The binder covered a largely hydrophobic surface, formed by a loop, its flanking strands and a neighboring helix, on an Actinomycetes protein of the polyketide cyclase / dehydrase and lipid transport family. All structures and effects on binding described here were computed, and none was measured.

Target sequence: MPREVHVEETVEIAAPPPVVFATIIDVAAWGRFSPECTGATVLRDGSLAPGSRFSGHNRRGVRRWTTHCVVTELVPDTAFAFDSGAIGLPIASWSYRLEPVRDGRGTVVTEVWHDNRGALMRGIAVVVSGIADRATHNRAAMRVTLDRLKAHLETG

Starting minibinder, 91 residues: DDFDDVDPDDFDDLEFARIVADLLEDLIERGEAEDEEEVRRVANFVEDLIERAEEEGDYEELAEQMAVFRTFFRARGYRRLFRRFLRRRGR

Modelled complex:
Amino acid sequence: MPREVHVEETVEIAAPPPVVFATIIDVAAWGRFSPECTGATVLRDGSLAPGSRFSGHNRRGVRRWTTHCVVTELVPDTAFAFDSGAIGLPIASWSYRLEPVRDGRGTVVTEVWHDNRGALMRGIAVVVSGIADRATHNRAAMRVTLDRLKAHLETG
Amino acid sequence: DDFDDVDPDDFDDLEFARIVADLLEDLIERGEAEDEEEVRRVANFVEDLIERAEEEGDYEELAEQMAVFRTFFRARGYRRLFRRFLRRRGR
């Protein structure tokens, strides 16, 4: 049976794309939304751009690990993507794409995860994270992230 | 096997990194790596970490990256997964 290597989830948020985008790219604040990421450290001063690096800090129960990320796409108010890795090996590609709706008063956000792991990284990741079925785990975690993002941006 | 004999808690980060690099290089030299390219990338990455720690004092990154391998070696129940993904089956 083929291993699932792609997960996509969407949400519509009653906020304009610039507001939604600014929240998504504030990687240091991701602990507010992600059930797994507790925060991130940006490695250089300044605004994020393609090539910018940041470290993502993660937790699941007593397990903690850090991934090293490189921004691959940043199109203001439209797209943000990055690759994650550790120990010199690829782990995943993540992307966020924003489409304006309701004449720009709303945004549809699509979050995509792609599994870039080879066999070695998959084995290491099971030990480090305790997650054997990353796609099933990420589908649920991505749903939580998008719902929290929506709730945050729509709360008055 | 060499991986089963290593206790990461006996070694500091630099010592452990050297052991990890040596084990991965031995696996390549014996022709036992299932994915030699992937194993070589990790071995080279660890050698670079050692070099940066010794030459530039970058011990914080060394410790952070070696924690991944320490977790892997402490979990005796997962050593079979390491063999499964690194070593050729049937030998």

Binder helices 2 and 3 met the target segment Ile87–Leu89, while helices 3 and 4 lay against the target helix running from Ala119 through Val128. Each candidate was made from, and compared with, the best design so far, termed the incumbent.

## Candidate 1: Leu81Phe/Leu86Glu

Leu81Phe/Leu86Glu was predicted to be neutral and was not kept. In binder helix 4, neither residue at position 81 touched the target consistently, and Glu86 gave up the leucine's contact with target Leu120. Binder Tyr78 and Phe85 also lost contacts, while binder Glu61 gained a hydrogen bond to target His68. The losses may have been minor or offset by that gain.

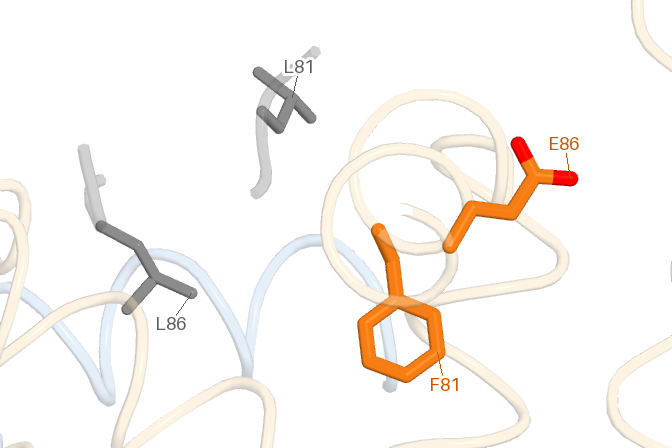
Leu81Phe/Leu86Glu is shown with the old binder laid onto the new pose, old side chains gray and new ones orange; target residues, blue in close-ups, are too distant to appear. The close-ups each come from a single predicted structure, whose polar contacts are dashed; the discussion ignores those that don't recur across predictions.

## Candidate 2: Glu38Ile

Glu38Ile was disfavored by the calculation. The glutamate, in binder helix 2, had rested against target Leu89, Gly118 and Leu120 and hydrogen-bonded to the Leu120 backbone. Isoleucine cannot form that bond, but the variant could not be placed reliably, so the cause remained uncertain.

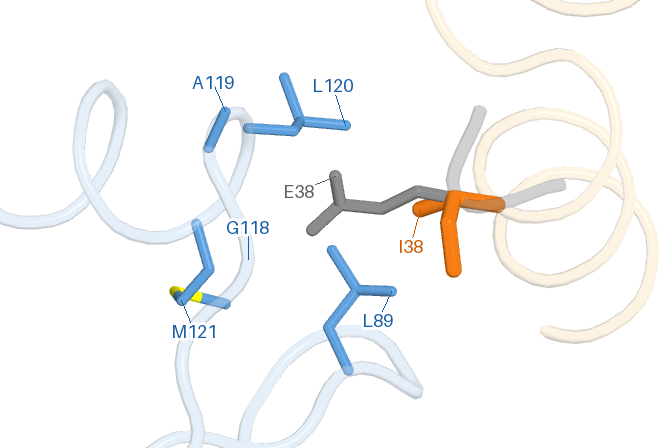
Glu38Ile is shown with target Leu89 and Gly118–Met121.

## Candidate 3: Glu38Val/Glu64Asn

Glu38Val/Glu64Asn came out level in the prediction, and the incumbent stood. Val38 still touched target Leu89 and Leu120, and Asn64 in binder helix 3 still touched target Thr66, but both positions lost their hydrogen bonds. Those bonds appeared dispensable in this combination. The contacts did not explain why the pair fared better than Glu38Ile.

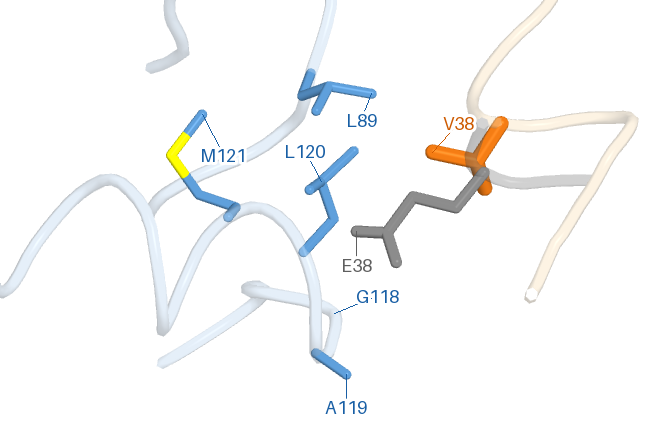
Glu38Val is shown beside target Leu89 and Gly118–Met121.

## Candidate 4: Phe45His/Val68Ile

The calculation strongly favored Phe45His/Val68Ile, which became the incumbent. His45 in binder helix 2 preserved the contacts with target Ile87 and Gly88, and Ile68 in helix 3 stayed against Ile87, which binder Gln65 now also leaned on. A smaller, polar ring and an extra methylene may together have fitted the target loop more closely, but neither change was tested alone.

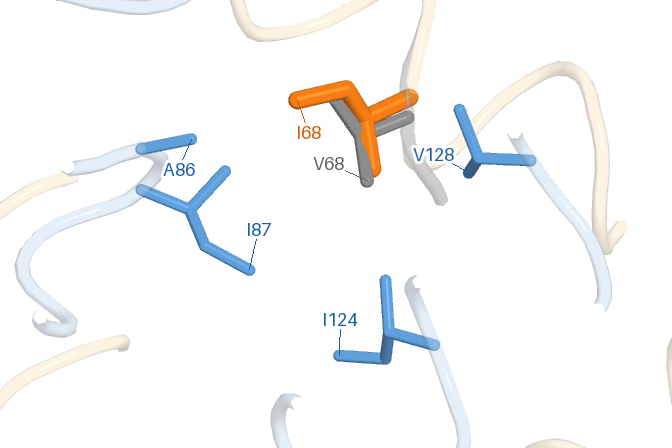
Val68Ile is shown with target Ala86, Ile87, Ile124 and Val128.

## Candidate 5: Gln65Tyr

Gln65Tyr was predicted to bind far worse. From binder helix 3, the glutamine had hydrogen-bonded to target His68 and the Ile87 backbone. Tyrosine made no lasting contact, and the binder adopted another pose. The rigid ring probably could not reproduce the amide's attachment to the loop.

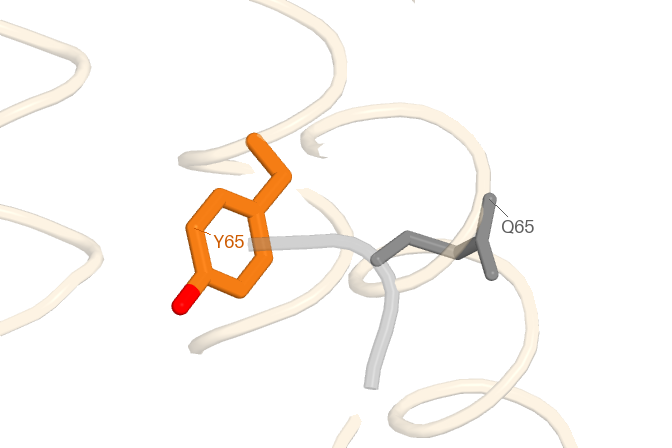
Gln65Tyr is shown with the old binder laid onto the new pose and no target residue near enough to draw.

## Candidate 6: Phe72Arg

Phe72Arg was computed to be highly unfavorable. The phenylalanine in binder helix 3 had covered target Ile124 and Val127, whereas the arginine variant yielded no dependable pose. A charged guanidinium group was presumably a poor partner for these aliphatic side chains.

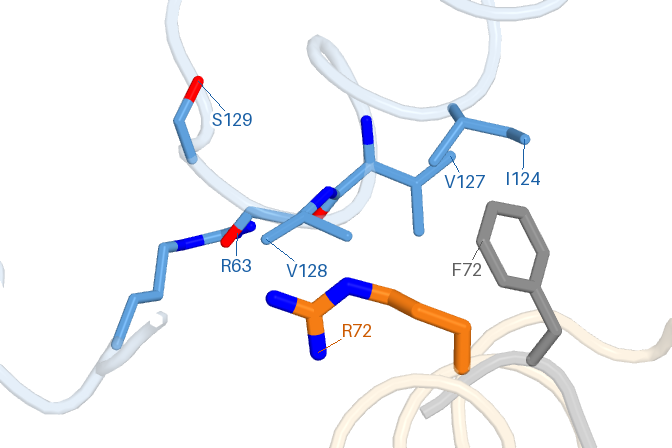
Phe72Arg is laid onto the earlier pose, with target Arg63, Ile124 and Val127–Ser129.

## Candidate 7: Phe72Asp

Phe72Asp came out far behind in the prediction. A short carboxylate replaced the ring that had met target Ile124 and Val127, and the binder's placement was again uncertain. With both charges disfavored, the likely problem was the loss of nonpolar cover for this patch.

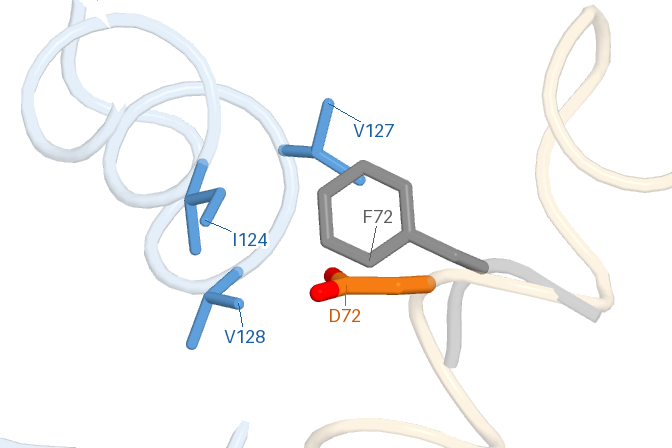
Phe72Asp is laid onto the earlier pose, with target Ile124, Val127 and Val128.

## Candidate 8: Glu38Lys/Leu81Val

Glu38Lys/Leu81Val was predicted to be strongly deleterious. Lys38 retained target Leu89 but lost Leu120, and Val81 lost the leucine's glancing contact with target Val127. Binder Gln65 no longer rested on target Ile87, although binder Phe85 gained contacts with target Ala119 and Leu120. A positive charge may have been ill suited to the amino-terminal end of the target helix, but the two changes were not separated.

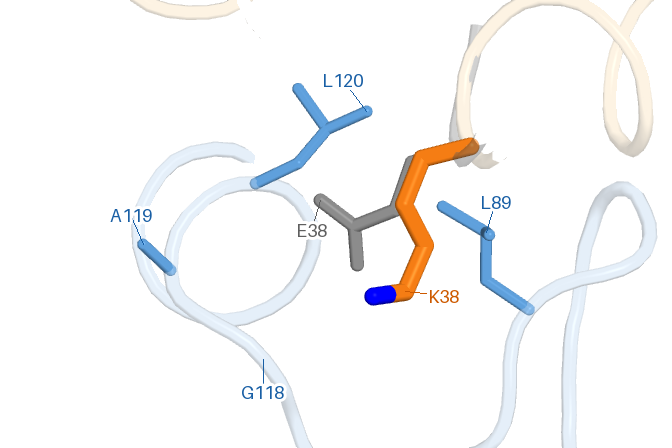
Glu38Lys is shown with target Leu89 and Gly118–Leu120.

## Candidate 9: Ile68Leu

The calculation heavily disfavored Ile68Leu. Leucine kept the contact with target Ile87 and also reached Val128. Around target Ile87, binder Val42 gained packing while binder Gln65 lost it. The contacts did not readily explain so large a penalty, though β-branching, shared by valine and isoleucine, may have suited this site.

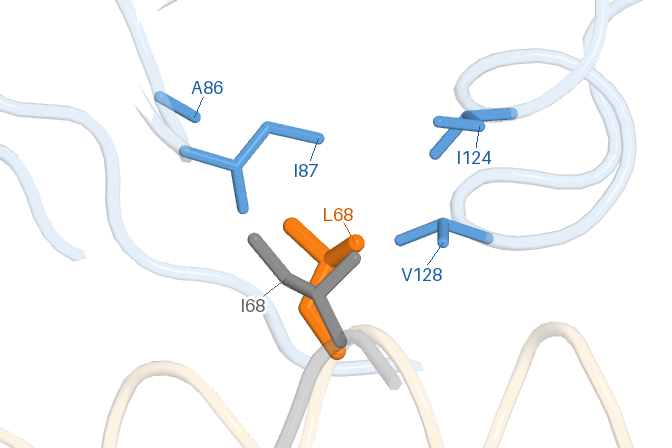
Ile68Leu is shown among target Ala86, Ile87, Ile124 and Val128.

## Candidate 10: Val42Ala

Val42Ala was predicted to bind better and was carried forward. Alanine maintained the valine's contact with target Leu89, and binder Glu38, one turn away in helix 2, gained a hydrogen bond to the backbone of target Met121. The smaller side chain may have let the glutamate settle closer to the target helix.

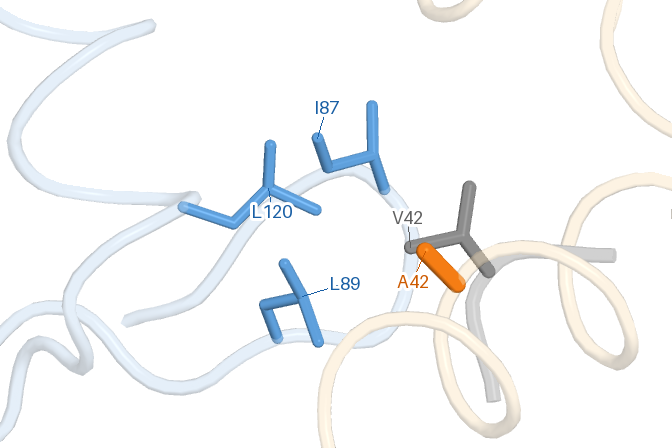
Val42Ala is shown with target Ile87, Leu89 and Leu120.

## Candidate 11: Phe72Tyr

Phe72Tyr came out behind in the prediction. The ring remained on target Ile124 and Val127 and extended to Gly123, but binder Tyr78 lost its contact with Val127. The hydroxyl may have been costly to place on a nonpolar surface, or may have disturbed neighboring packing.

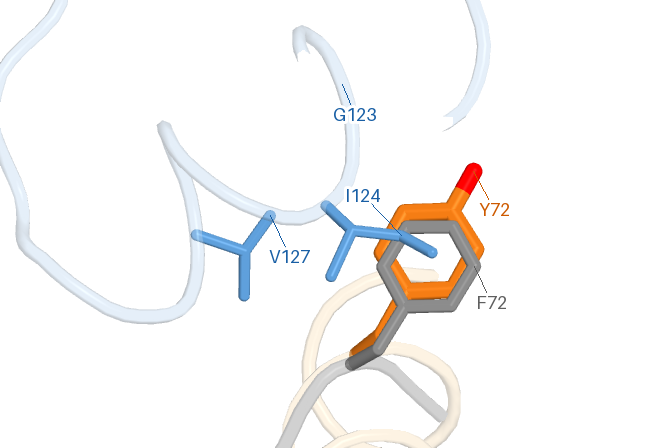
Phe72Tyr is shown against target Gly123, Ile124 and Val127.

## Candidate 12: Phe69Tyr

Phe69Tyr was computed to be favorable and joined the incumbent. Either ring, projecting from binder helix 3, lay against target Ile87, but with tyrosine present, binder His45 gained a hydrogen bond to the Ile87 backbone. The new hydroxyl made no such bond to the target itself, suggesting an indirect benefit.

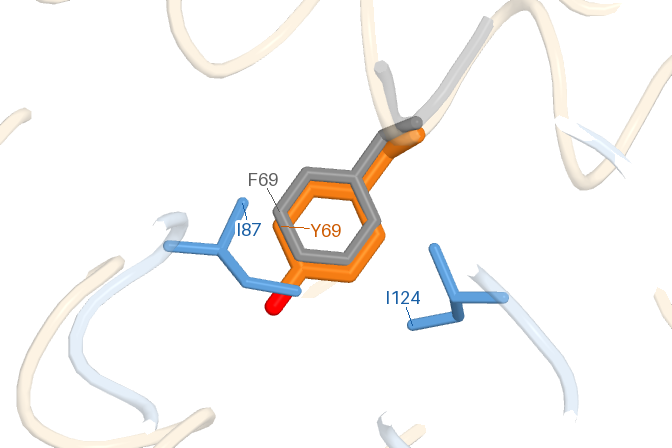
Phe69Tyr is shown with target Ile87 and Ile124.

## Candidate 13: Glu38Phe

Glu38Phe was predicted to bind much worse. In this incumbent, the glutamate hydrogen-bonded to the target backbone from Gly118 through Met121, as expected of a carboxylate capping the start of a helix. Phenylalanine touched target Leu89, Pro90 and Gly118 but formed none of those bonds, and binder Arg41 lost contact with Leu89. The ring apparently could not compensate for the cap.

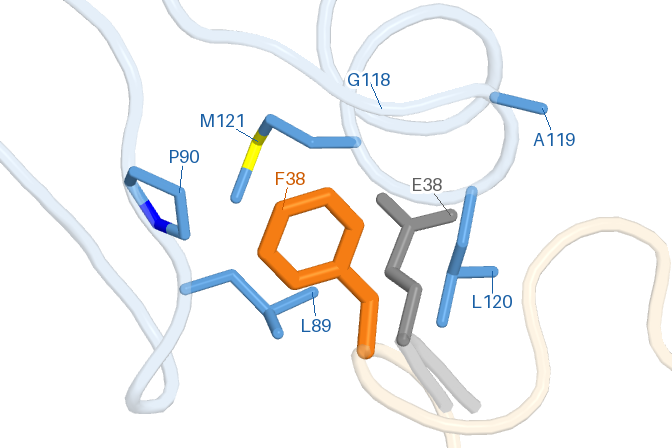
Glu38Phe is shown with target Leu89, Pro90 and Gly118–Met121.

## Candidate 14: Glu38Tyr

Glu38Tyr was strongly disfavored by the calculation. Tyrosine added packing against target Pro90 and Met121, yet of the backbone hydrogen bonds only that to Gly118 remained. Binder Glu34 also lost contact with target Ala119. Broader coverage seemed a poor substitute for the carboxylate's network.

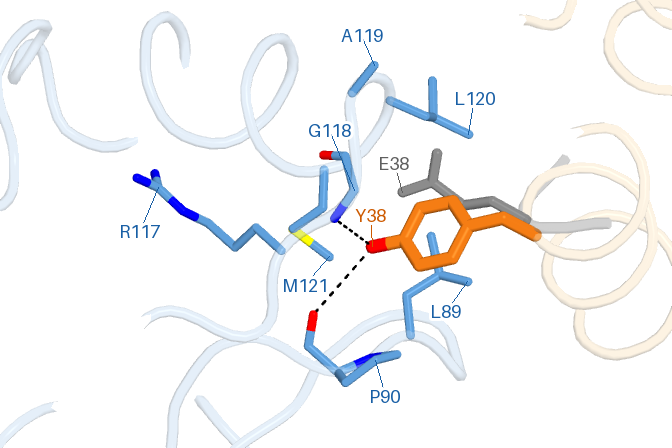
Glu38Tyr is shown with target Leu89, Pro90 and Arg117–Met121.

## Candidate 15: Gln65Leu

Gln65Leu was computed to be very unfavorable. Glutamine had rested on target Ile87 and hydrogen-bonded to its backbone, whereas leucine held no persistent contact and the pose changed. As with tyrosine, this suggested that the amide helped to position the binder.

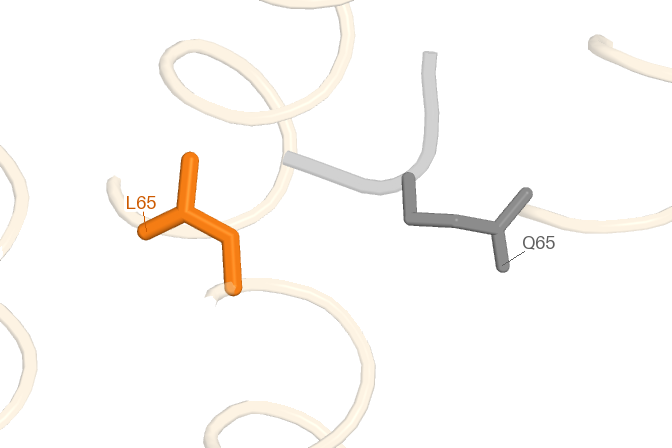
Gln65Leu is shown with the old binder laid onto the new pose and no target residue within drawing range.

## Overall best design

The last incumbent carried Val42Ala/Phe45His/Val68Ile/Phe69Tyr. It was predicted to bind far better than the starting design, and its interface was modelled with confidence.

Final sequence: DDFDDVDPDDFDDLEFARIVADLLEDLIERGEAEDEEEVRRAANHVEDLIERAEEEGDYEELAEQMAIYRTFFRARGYRRLFRRFLRRRGR

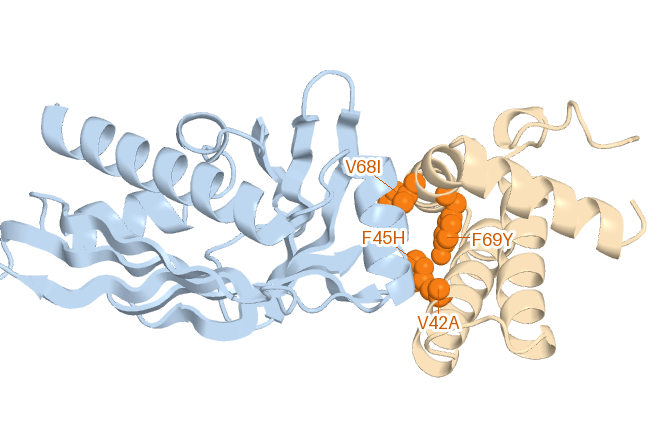
The final complex is shown with the target pale blue, the binder pale orange and side chains that differ from the start as orange spheres.

The predictions favored a binder that surrounded target Ile87 while hydrogen-bonding to the loop backbone. Binder Ile68 and Tyr69 supplied β-branched and aromatic packing, His45 and Gln65 bonded to the backbone of target Ile87, and binder Arg41 bonded to that of target Gly88. His45 and Ile68 were favored over the starting residues as a pair. At the start of the target helix, the preferred binder combined a carboxylate at position 38 with a small residue at 42, beside target Leu89. Farther along, target Ile124 and Val127 were best served by the nonpolar ring of binder Phe72, with binder Thr71, Ala75 and Tyr78 extending the cover.

The predictions argued against charge or a hydroxyl at binder position 72, leucine at 68, and leucine or tyrosine at 65. At position 38 they disfavored aromatic rings, isoleucine and, in a paired change, lysine; valine was tolerated in its only test, alongside Glu64Asn in the starting design.